The site on 50S ribosomal protein L17 from an Elusimicrobiota bacterium posed a mixed chemical problem. One part was a loop in which prolines, a phenylalanine and a cysteine lay among charged and polar residues. The other was a patch of helix and strand bearing histidines, threonines, aliphatic side chains and arginines. The binder, an antibody Fv, had to cover nonpolar surface while finding partners for the polar groups scattered through it.

Target sequence: MIKTYARRKLGVRPAHRRMMLRQLATHLVQHERITTTTPRAKELKAYVERMISTLKNLDNPALLARATSRWLAPNGLKAEKKFRDTVLPRYKARNGGYLRVLALPPRFCDQAKLSRIEFLS

Starting Fv: VH: EVQLLESGPELVRLGASVKVSCKASGYNIADYAMYWVKQSHGKSLEWIGYILLKKDIISYNQKFKGKATLTVDKSSSTAFMHLNSLTSEDSAVYYCARGGVEPGKGKIRAYWGQGTSVTVSS VL: DIVMTQAAPSVPVTPGESVSISCRSSKSLLDYDGDNQLYWFLQRPGQSPQLLIYRASNRASGVPDRFSGSGSGTAFTLRISKVEAEDVGVYYCMQDLESPSTFGGGTKLDVK

A model of the two together, with the target as the first chain:
Amino acid sequence: MIKTYARRKLGVRPAHRRMMLRQLATHLVQHERITTTTPRAKELKAYVERMISTLKNLDNPALLARATSRWLAPNGLKAEKKFRDTVLPRYKARNGGYLRVLALPPRFCDQAKLSRIEFLS
Amino acid sequence: EVQLLESGPELVRLGASVKVSCKASGYNIADYAMYWVKQSHGKSLEWIGYILLKKDIISYNQKFKGKATLTVDKSSSTAFMHLNSLTSEDSAVYYCARGGVEPGKGKIRAYWGQGTSVTVSS
Amino acid sequence: DIVMTQAAPSVPVTPGESVSISCRSSKSLLDYDGDNQLYWFLQRPGQSPQLLIYRASNRASGVPDRFSGSGSGTAFTLRISKVEAEDVGVYYCMQDLESPSTFGGGTKLDVK
């Protein structure tokens, strides 16, 4: 019984991490490159590359729109349109290698390890 | 206790070079970026660059590329900044600095050397 | 580079009074993680800089609660309540959003 409760509580942590990734993905799509901490940038790279690979061959526009909204933040309508109209077509013929993560200087005050994550052209 | 102790004041001739040292104690110097900062008399602070030995990273503010060279000697726990081809505009106080989060409190504390005065005479 | 501006080069104050020091940036300092990467330092006469406020509003370790920071985006304020004689020095704002980090010109607190 105790193990069952612990397993259910593990879902709360993944939901918070998913919302962080959705928000960061929305910023990445909108701006084409962003800066965040290196651990977050690496997670975001995997997340957005999975998003592109999953969605690039979904030909039905209504299904694509609904699926896109689940990967991005709820207020990301401009980013959803840009993803469908600009980002996905760019990578239609490519299998993998959509993003790169570049190390940046650490922040002085907190020594945060920073990276720039950006779309490859 | 983290402490940064810089070398003493330097009076140097125009066109010469100087090497400022920063001895770190209370932590492993290789694990944190060491930043260098310039403060000209009566003026604000400018970042020169940083060195992070553990990742083999050295980065310079573009303004100081070619002027400053940063190194670290892990065995003596000492960071160095070498300034070449000195002009009167290089006369300043130079600081080494390290940031970080205090263990167990989540609050940030920055650590600064006491500053090294470099005076370039003609 | 992000330009940091402190419009007042000096502010006179009497011990026991409160004072505010302003800082503006040429670009929003709000990062994609939701933090304003704005920092306040005090440099007392003959001393190295001391961190007072990190990420716009958080007091660094050992800093008295009479110091507080506020603001977001491009406009920030450091407030010092009940100024003491030991608060004399130059106050700098600094952005740590983009490399190279840049400082404001400083505001001298002239405690009478």

Every structure and outcome described here was computed, and none was measured in an experiment. Residues were numbered sequentially along each chain, not by an antibody numbering scheme. Each variant was made from, and compared with, the best design up to that point, called the parent sequence.

## Variant 1

Heavy-chain Lys55Glu/Gly99Leu/Gly100Tyr was combined with light-chain Tyr32Glu. In the heavy chain, Lys55 had sat near the like-charged target Lys113, Gly99 had grazed target Phe108, Cys109 and Gln111, and Gly100 had formed a backbone-to-backbone hydrogen bond with target Cys109. Light-chain Tyr32 had rested against target His27, His31 and Ile34.

Predicted affinity fell, and the complex could not be modelled with confidence. Relieving a charge repulsion may have been outweighed by crowding at the two glycines or by the loss of the aromatic ring, but the effects could not be separated.

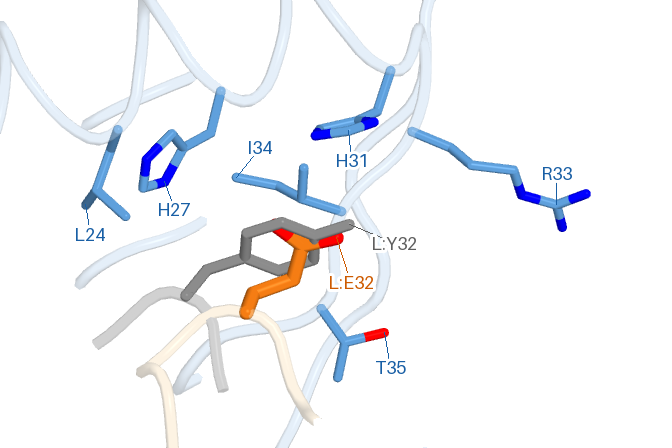
Light-chain Tyr32Glu near target His27, His31 and Ile34, with the old side chain in gray, the new one in orange and target residues in blue. Dashes in these pictures mark polar contacts in a single prediction; some don't hold up in repeat predictions, and the text doesn't count them.

## Variant 2

This variant joined heavy-chain Tyr50Phe to light-chain Asp31Glu/Tyr32Val/Gln37Asp. Heavy-chain Tyr50 had lain against target Pro105 and Pro106. Light-chain Asp31 had formed a salt bridge with target Arg107, light-chain Gln37 had packed beside that arginine, and light-chain Tyr32 had covered the target's histidine patch.

The variant underperformed in silico. No reliable binding geometry emerged, so it remained unclear whether the altered acidic groups or the changes to the tyrosines were responsible.

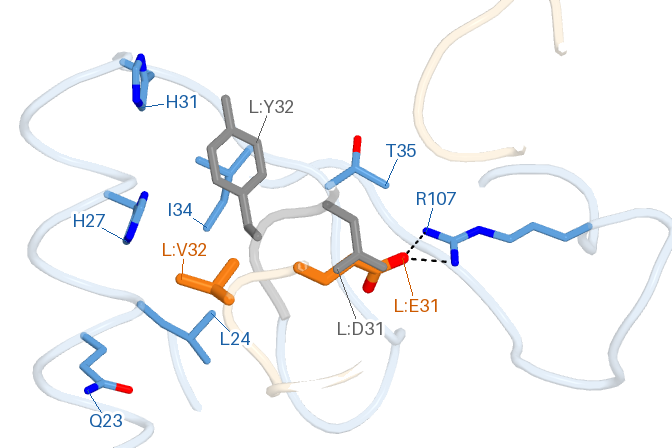
Light-chain Tyr32Val and Asp31Glu, shown with target His27, His31, Ile34 and Arg107.

## Variant 3

Heavy-chain Val101Pro altered a CDR-H3 residue that had only brushed target Asp110.

The predicted effect was negative, and the placement of the Fv became uncertain. So faint a contact did not explain the result. Proline restricts the backbone, and it may have disturbed the neighbouring heavy-chain Gly100 and its hydrogen bond to target Cys109.

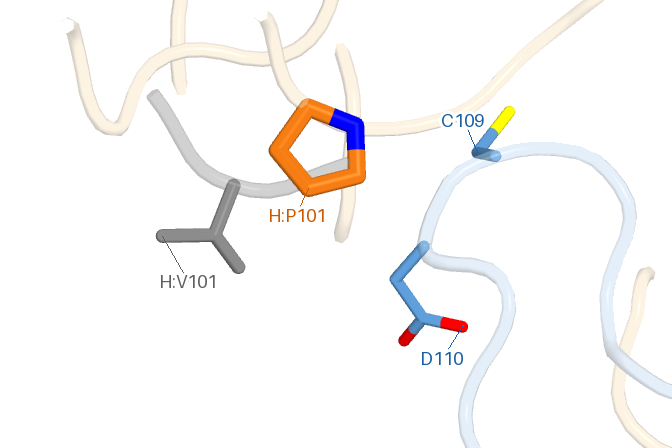
Heavy-chain Val101Pro beside target Cys109 and Asp110.

## Variant 4

Light-chain Tyr32Ile was the sole replacement, at the CDR-L1 position that had contacted target His27, His31 and Ile34.

It scored below the parent sequence, again without a dependable model of the complex. Isoleucine is hydrophobic but branched and shorter than tyrosine, which suggested that this patch needed the reach or flat face of a ring.

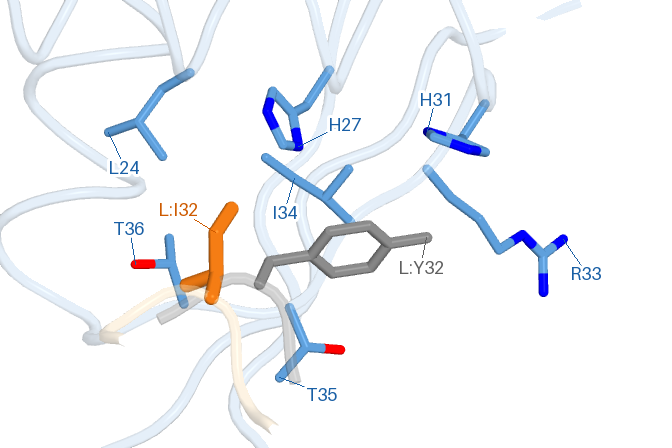
Light-chain Tyr32Ile next to target His27, His31 and Ile34.

## Variant 5

Heavy-chain Arg109Lys exchanged one basic residue for another in CDR-H3. The arginine had made no consistent contact with the target.

Predicted affinity rose, and this variant became the parent sequence. The lysine made no consistent contact either, and heavy-chain Trp112 stopped packing against target Phe108. The contacts did not account for the gain, although an indirect effect on the shape of the loop was possible.

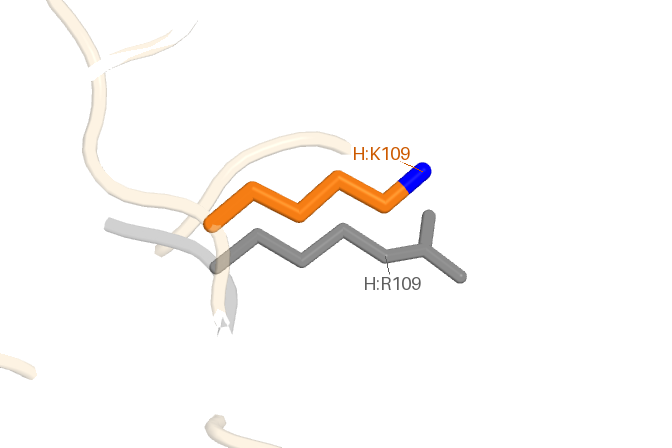
Heavy-chain Arg109Lys, with no target residue near enough to be drawn.

## Variant 6

Heavy-chain Ala110Val enlarged a CDR-H3 side chain that had only just reached target Phe108.

The variant scored far above the parent sequence and took its place. Valine packed against both target Phe108 and Cys109. Heavy-chain Trp112 and light-chain Met94 gained contact with the phenylalanine, while heavy-chain Trp47 lost it. The added methyl groups probably filled spare room in the hydrophobic pocket that held this ring between the two chains.

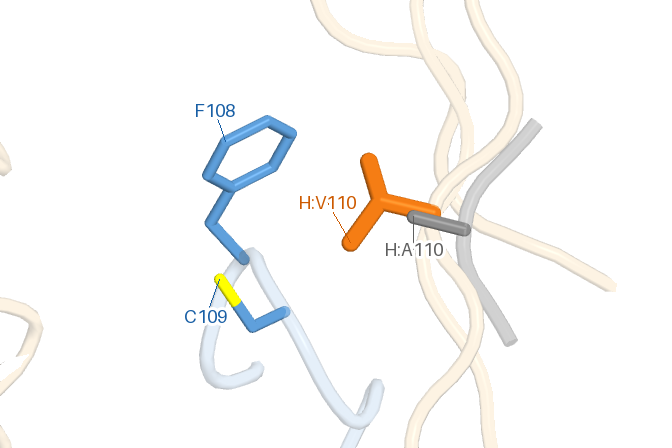
Heavy-chain Ala110Val with target Phe108 and Cys109.

## Variant 7

Heavy-chain Lys105Thr removed a positive charge from a CDR-H3 position with no lasting target contact.

Predicted affinity was essentially unchanged, and the parent sequence was kept. Threonine also stayed clear of the target, consistent with a side chain that contributed little to the interface.

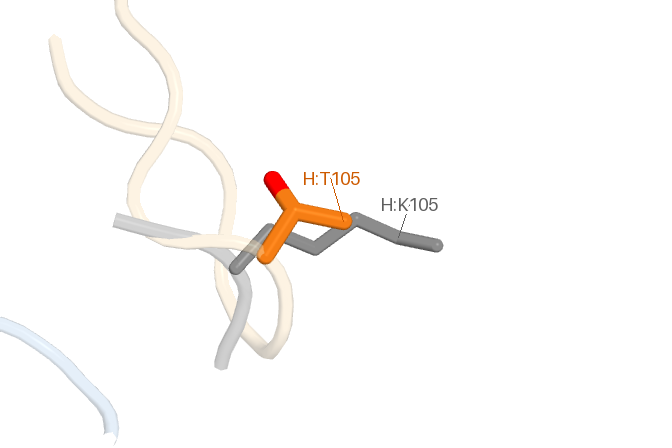
Heavy-chain Lys105Thr, with the old binder laid onto the new pose and no target residue close enough to show.

## Variant 8

Heavy-chain Tyr50Gly/Val101Arg was paired with light-chain Asp96Ala/Ser99Gly. Heavy-chain Tyr50 had covered target Pro105 and Pro106, and heavy-chain Val101 had grazed target Asp110. Light-chain Ser99 had touched target Pro105. Light-chain Asp96 had packed against target Arg107 and Phe108 while hydrogen bonding to the backbone of target Phe108 and Cys109.

Predicted affinity fell sharply. Neither glycine held a contact, the arginine only grazed target Asp110, and the alanine retained just the packing against target Arg107. Heavy-chain Ala33, Leu52 and Ile57 picked up contacts along the target loop, but light-chain links to target His31, Thr36 and Asp110 disappeared. Stripping away both proline packing and backbone hydrogen bonds probably loosened the hold on the loop, though no single replacement could be blamed.

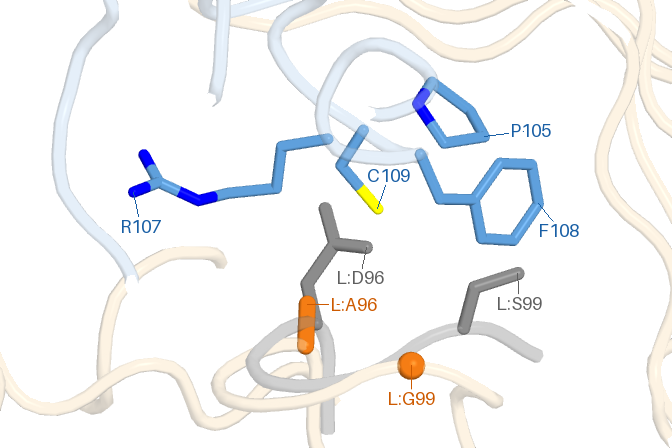
Light-chain Asp96Ala and Ser99Gly alongside target Pro105, Arg107, Phe108 and Cys109.

## Variant 9

Heavy-chain Tyr35Met/Tyr50Leu came together with light-chain Tyr32Leu/Gln37Trp. Heavy-chain Tyr35 had hydrogen bonded to the backbone of target Pro106 and touched target Phe108, and heavy-chain Tyr50 had rested on the target's proline pair. Light-chain Tyr32 had met target His27, His31 and Ile34, and light-chain Gln37 had flanked target Arg107.

The predicted effect was strongly negative. Methionine kept the packing but lost the hydrogen bond, light-chain Leu32 reached only target His27, and the other two replacements preserved their contacts. Heavy-chain Val37 and Trp47 met target Phe108 as heavy-chain Val110 left it, and light-chain Asp33 lost its hydrogen bond to target Thr36. The new nonpolar contacts apparently could not make up for lost polar bonds and poorer coverage of the histidine patch.

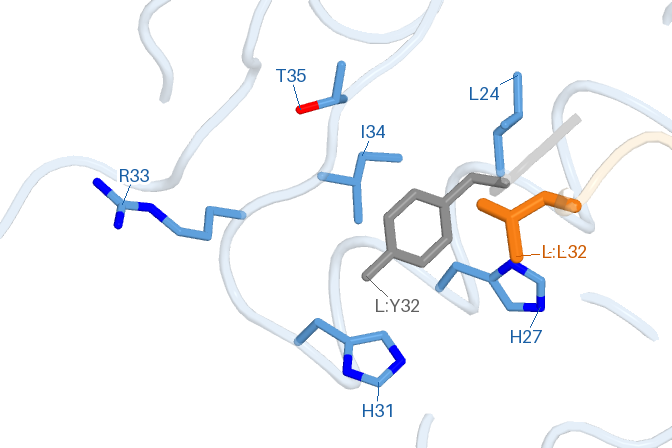
Light-chain Tyr32Leu near target His27, His31 and Ile34.

## Variant 10

Heavy-chain Ile57Thr accompanied light-chain Tyr39Leu/Ser99Gln/Ser101Asn. Heavy-chain Ile57 had made no regular contact. In the light chain, Tyr39 had packed against target Cys109, Ser99 had touched target Pro105, and Ser101 had skimmed target Phe108.

This combination outperformed the parent sequence in silico and was carried forward. Light-chain Leu39 contacted target Phe108 as well as Cys109, while the other new residues behaved much like their predecessors. The gain came despite the loss of a salt bridge between light-chain Arg55 and target Asp110, and of packing by heavy-chain Val110 on target Cys109 and heavy-chain Trp112 on target Phe108. A better fit around the phenylalanine was plausible, but the leucine was never tested alone.

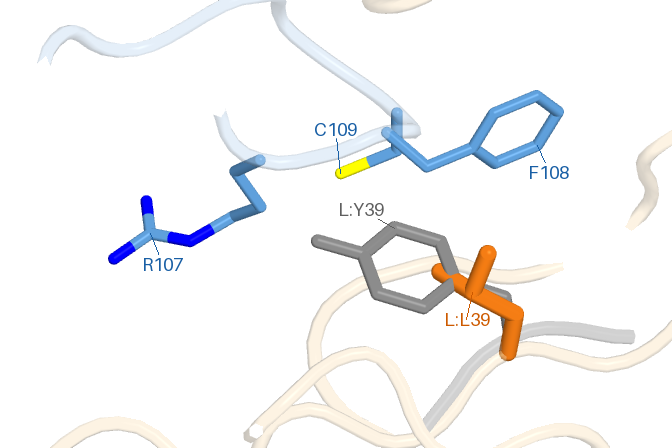
Light-chain Tyr39Leu with target Arg107, Phe108 and Cys109.

## Variant 11

Heavy-chain Ala33Leu lengthened a CDR-H1 residue whose backbone had hydrogen bonded to target Gln111.

The variant scored about level with the parent sequence, which was retained. Leucine kept the hydrogen bond and added packing against target Pro106 and Gln111, and heavy-chain Val101 settled against target Asp110. The extra contact brought no evident benefit, perhaps because the useful interaction here came from the backbone.

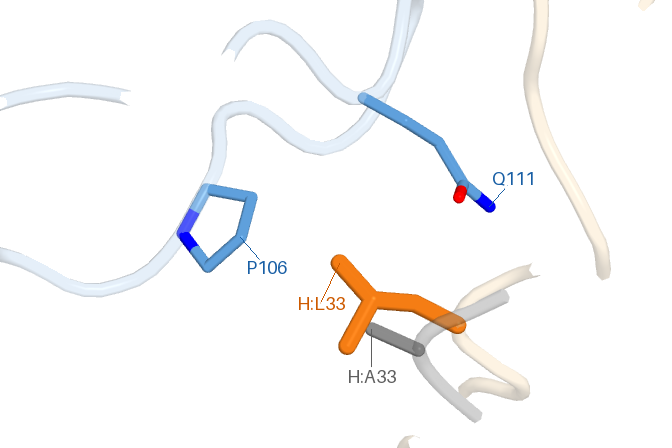
Heavy-chain Ala33Leu beside target Pro106 and Gln111.

## Variant 12

Light-chain Asp33Ala removed a CDR-L1 carboxylate. The aspartate had hydrogen bonded to target Thr36 and had lain against target Arg40, forming a salt bridge with it.

Predicted affinity fell. Alanine made only glancing contact with the arginine, and light-chain Tyr32 lost a contact with target Thr35. The acidic group had probably both paired with the positive charge and helped to seat its neighbour.

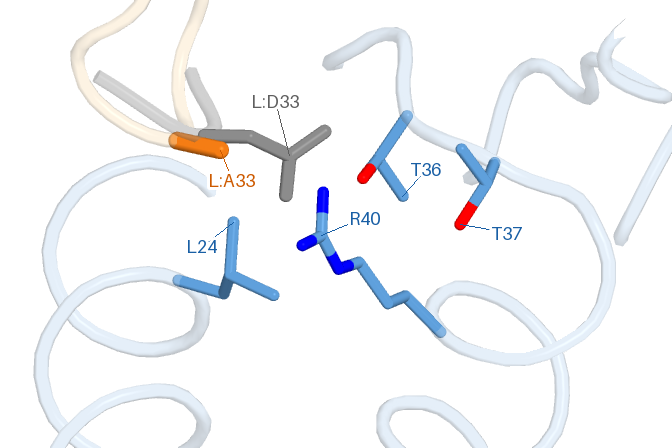
Light-chain Asp33Ala near target Thr36 and Arg40.

## Variant 13

Light-chain Tyr32Leu was now made on its own. In the current parent sequence, the tyrosine had spanned target His27, His31, Ile34 and Thr35.

The variant scored far below the parent sequence. Leucine touched target Leu24, His27 and Ile34 but missed His31 and Thr35, and light-chain Asp33 lost its hydrogen bond to target Thr36. Together with the isoleucine result, this suggested that an aliphatic side chain could not stand in for the broad tyrosine ring.

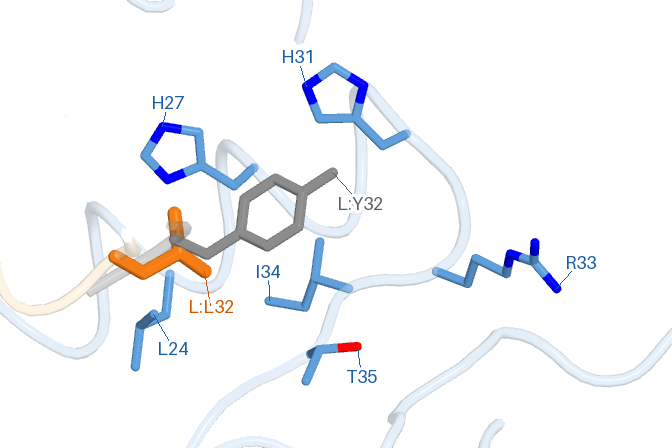
Light-chain Tyr32Leu with target Leu24, His27, His31, Ile34 and Thr35.

## Variant 14

Light-chain Asp33Tyr placed an aromatic residue where the aspartate had engaged target Thr36 and Arg40.

It underperformed by a wide margin in silico. Tyrosine hydrogen bonded to both target residues and packed against target Met20 and Arg40, but it could form no salt bridge. Since alanine had also scored below aspartate, the negative charge was probably what mattered. The contacts did not explain why tyrosine cost more.

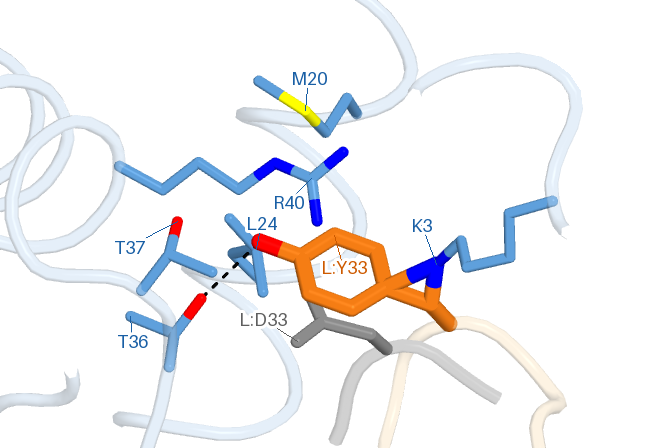
Light-chain Asp33Tyr among target Met20, Thr36 and Arg40.

## Variant 15

Heavy-chain Gly99Val was combined with light-chain Gln37Phe/Leu39Val/Asp96Ile. The backbone of heavy-chain Gly99 had hydrogen bonded to target Gln111. In the light chain, Gln37 had flanked target Arg107, Leu39 had contacted target Phe108 and Cys109, and Asp96 had bonded to the backbone of those two residues.

Predicted affinity dropped steeply, and the Fv shifted on the target. Heavy-chain Val99 packed against target Phe108 and Cys109, light-chain Phe37 stayed beside target Arg107, and light-chain Val39 only grazed target Cys109. Light-chain Ile96 kept its packing and bonded to target Arg107 through the backbone, but the aspartate's hydrogen bonds were gone. So were those from heavy-chain positions 33 and 99 to target Gln111. Trading these directional bonds for nonpolar bulk probably unseated the loop.

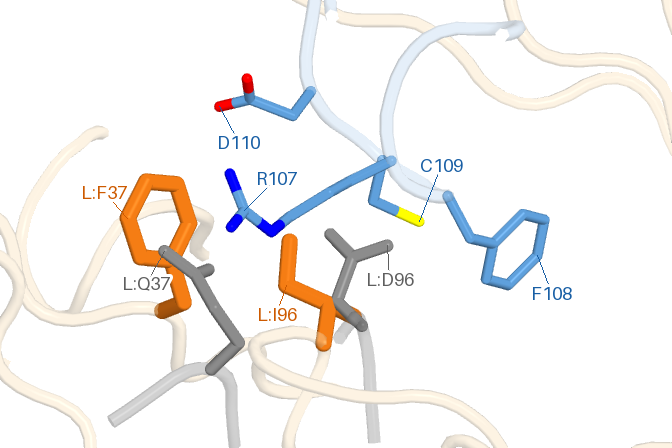
Light-chain Asp96Ile and Gln37Phe against target Arg107, Phe108 and Cys109.

## Variant 16

Light-chain Asp96Asn swapped a CDR-L3 carboxylate for an amide of similar size. The aspartate had packed against target Arg107 and Phe108 and hydrogen bonded to the backbone of target Phe108 and Cys109.

The predicted effect was large and negative. Asparagine kept the bond to target Phe108 and gained a backbone hydrogen bond to target Arg107, but lost the bond to target Cys109. Heavy-chain Tyr35 switched its hydrogen bond from target Pro106 to Phe108, and heavy-chain Ala33 and Tyr50 let go of target Gln111 and Pro106, respectively. A carboxylate can accept hydrogen bonds from successive backbone NH groups, an arrangement that asparagine, like alanine and isoleucine, apparently could not reproduce.

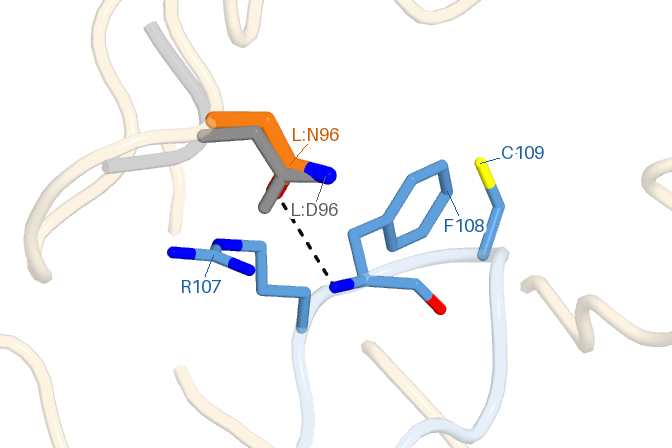
Light-chain Asp96Asn facing target Arg107, Phe108 and Cys109.

## What the predictions favored

The best design was variant 10, which carried heavy-chain Ile57Thr/Arg109Lys/Ala110Val and light-chain Tyr39Leu/Ser99Gln/Ser101Asn. Its predicted affinity was far above that of the starting Fv, and its interface was modelled with confidence.

Final Fv: VH: EVQLLESGPELVRLGASVKVSCKASGYNIADYAMYWVKQSHGKSLEWIGYILLKKDTISYNQKFKGKATLTVDKSSSTAFMHLNSLTSEDSAVYYCARGGVEPGKGKIKVYWGQGTSVTVSS VL: DIVMTQAAPSVPVTPGESVSISCRSSKSLLDYDGDNQLLWFLQRPGQSPQLLIYRASNRASGVPDRFSGSGSGTAFTLRISKVEAEDVGVYYCMQDLEQPNTFGGGTKLDVK

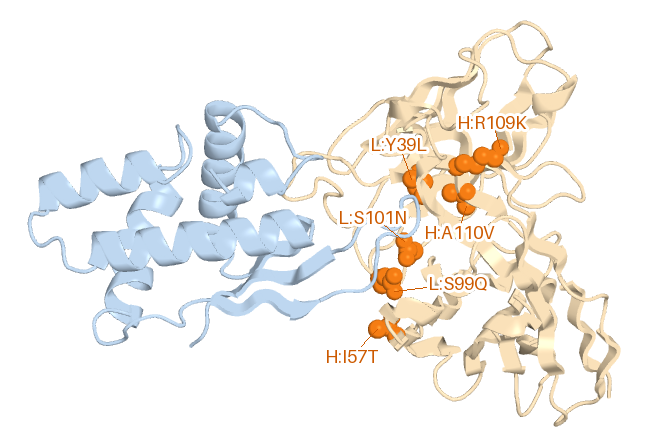
The whole final complex, with the target in pale blue, the binder in pale orange and side chains that differ from the start as orange spheres.

The predictions favored a snug hydrophobic pocket around target Phe108. Valine at heavy-chain 110 gave the largest gain, and leucine at light-chain 39 belonged to a favorable combination. Aspartate was preferred at light-chain 96, to bind the backbone of target Phe108 and Cys109, and at light-chain 33, to meet target Thr36 and Arg40. Tyrosine at light-chain 32 suited the patch around target His27 and His31. Heavy-chain Tyr35, Tyr50, Gly99 and Gly100 also held the target loop, though they were only changed in groups.

Extra bulk at heavy-chain 33 and loss of charge at heavy-chain 105 made little predicted difference. The changes to avoid, on this computed evidence, were proline at heavy-chain 101, aliphatic substitutes for light-chain Tyr32, and neutral residues in place of light-chain Asp33 or Asp96, even ones that offered new contacts.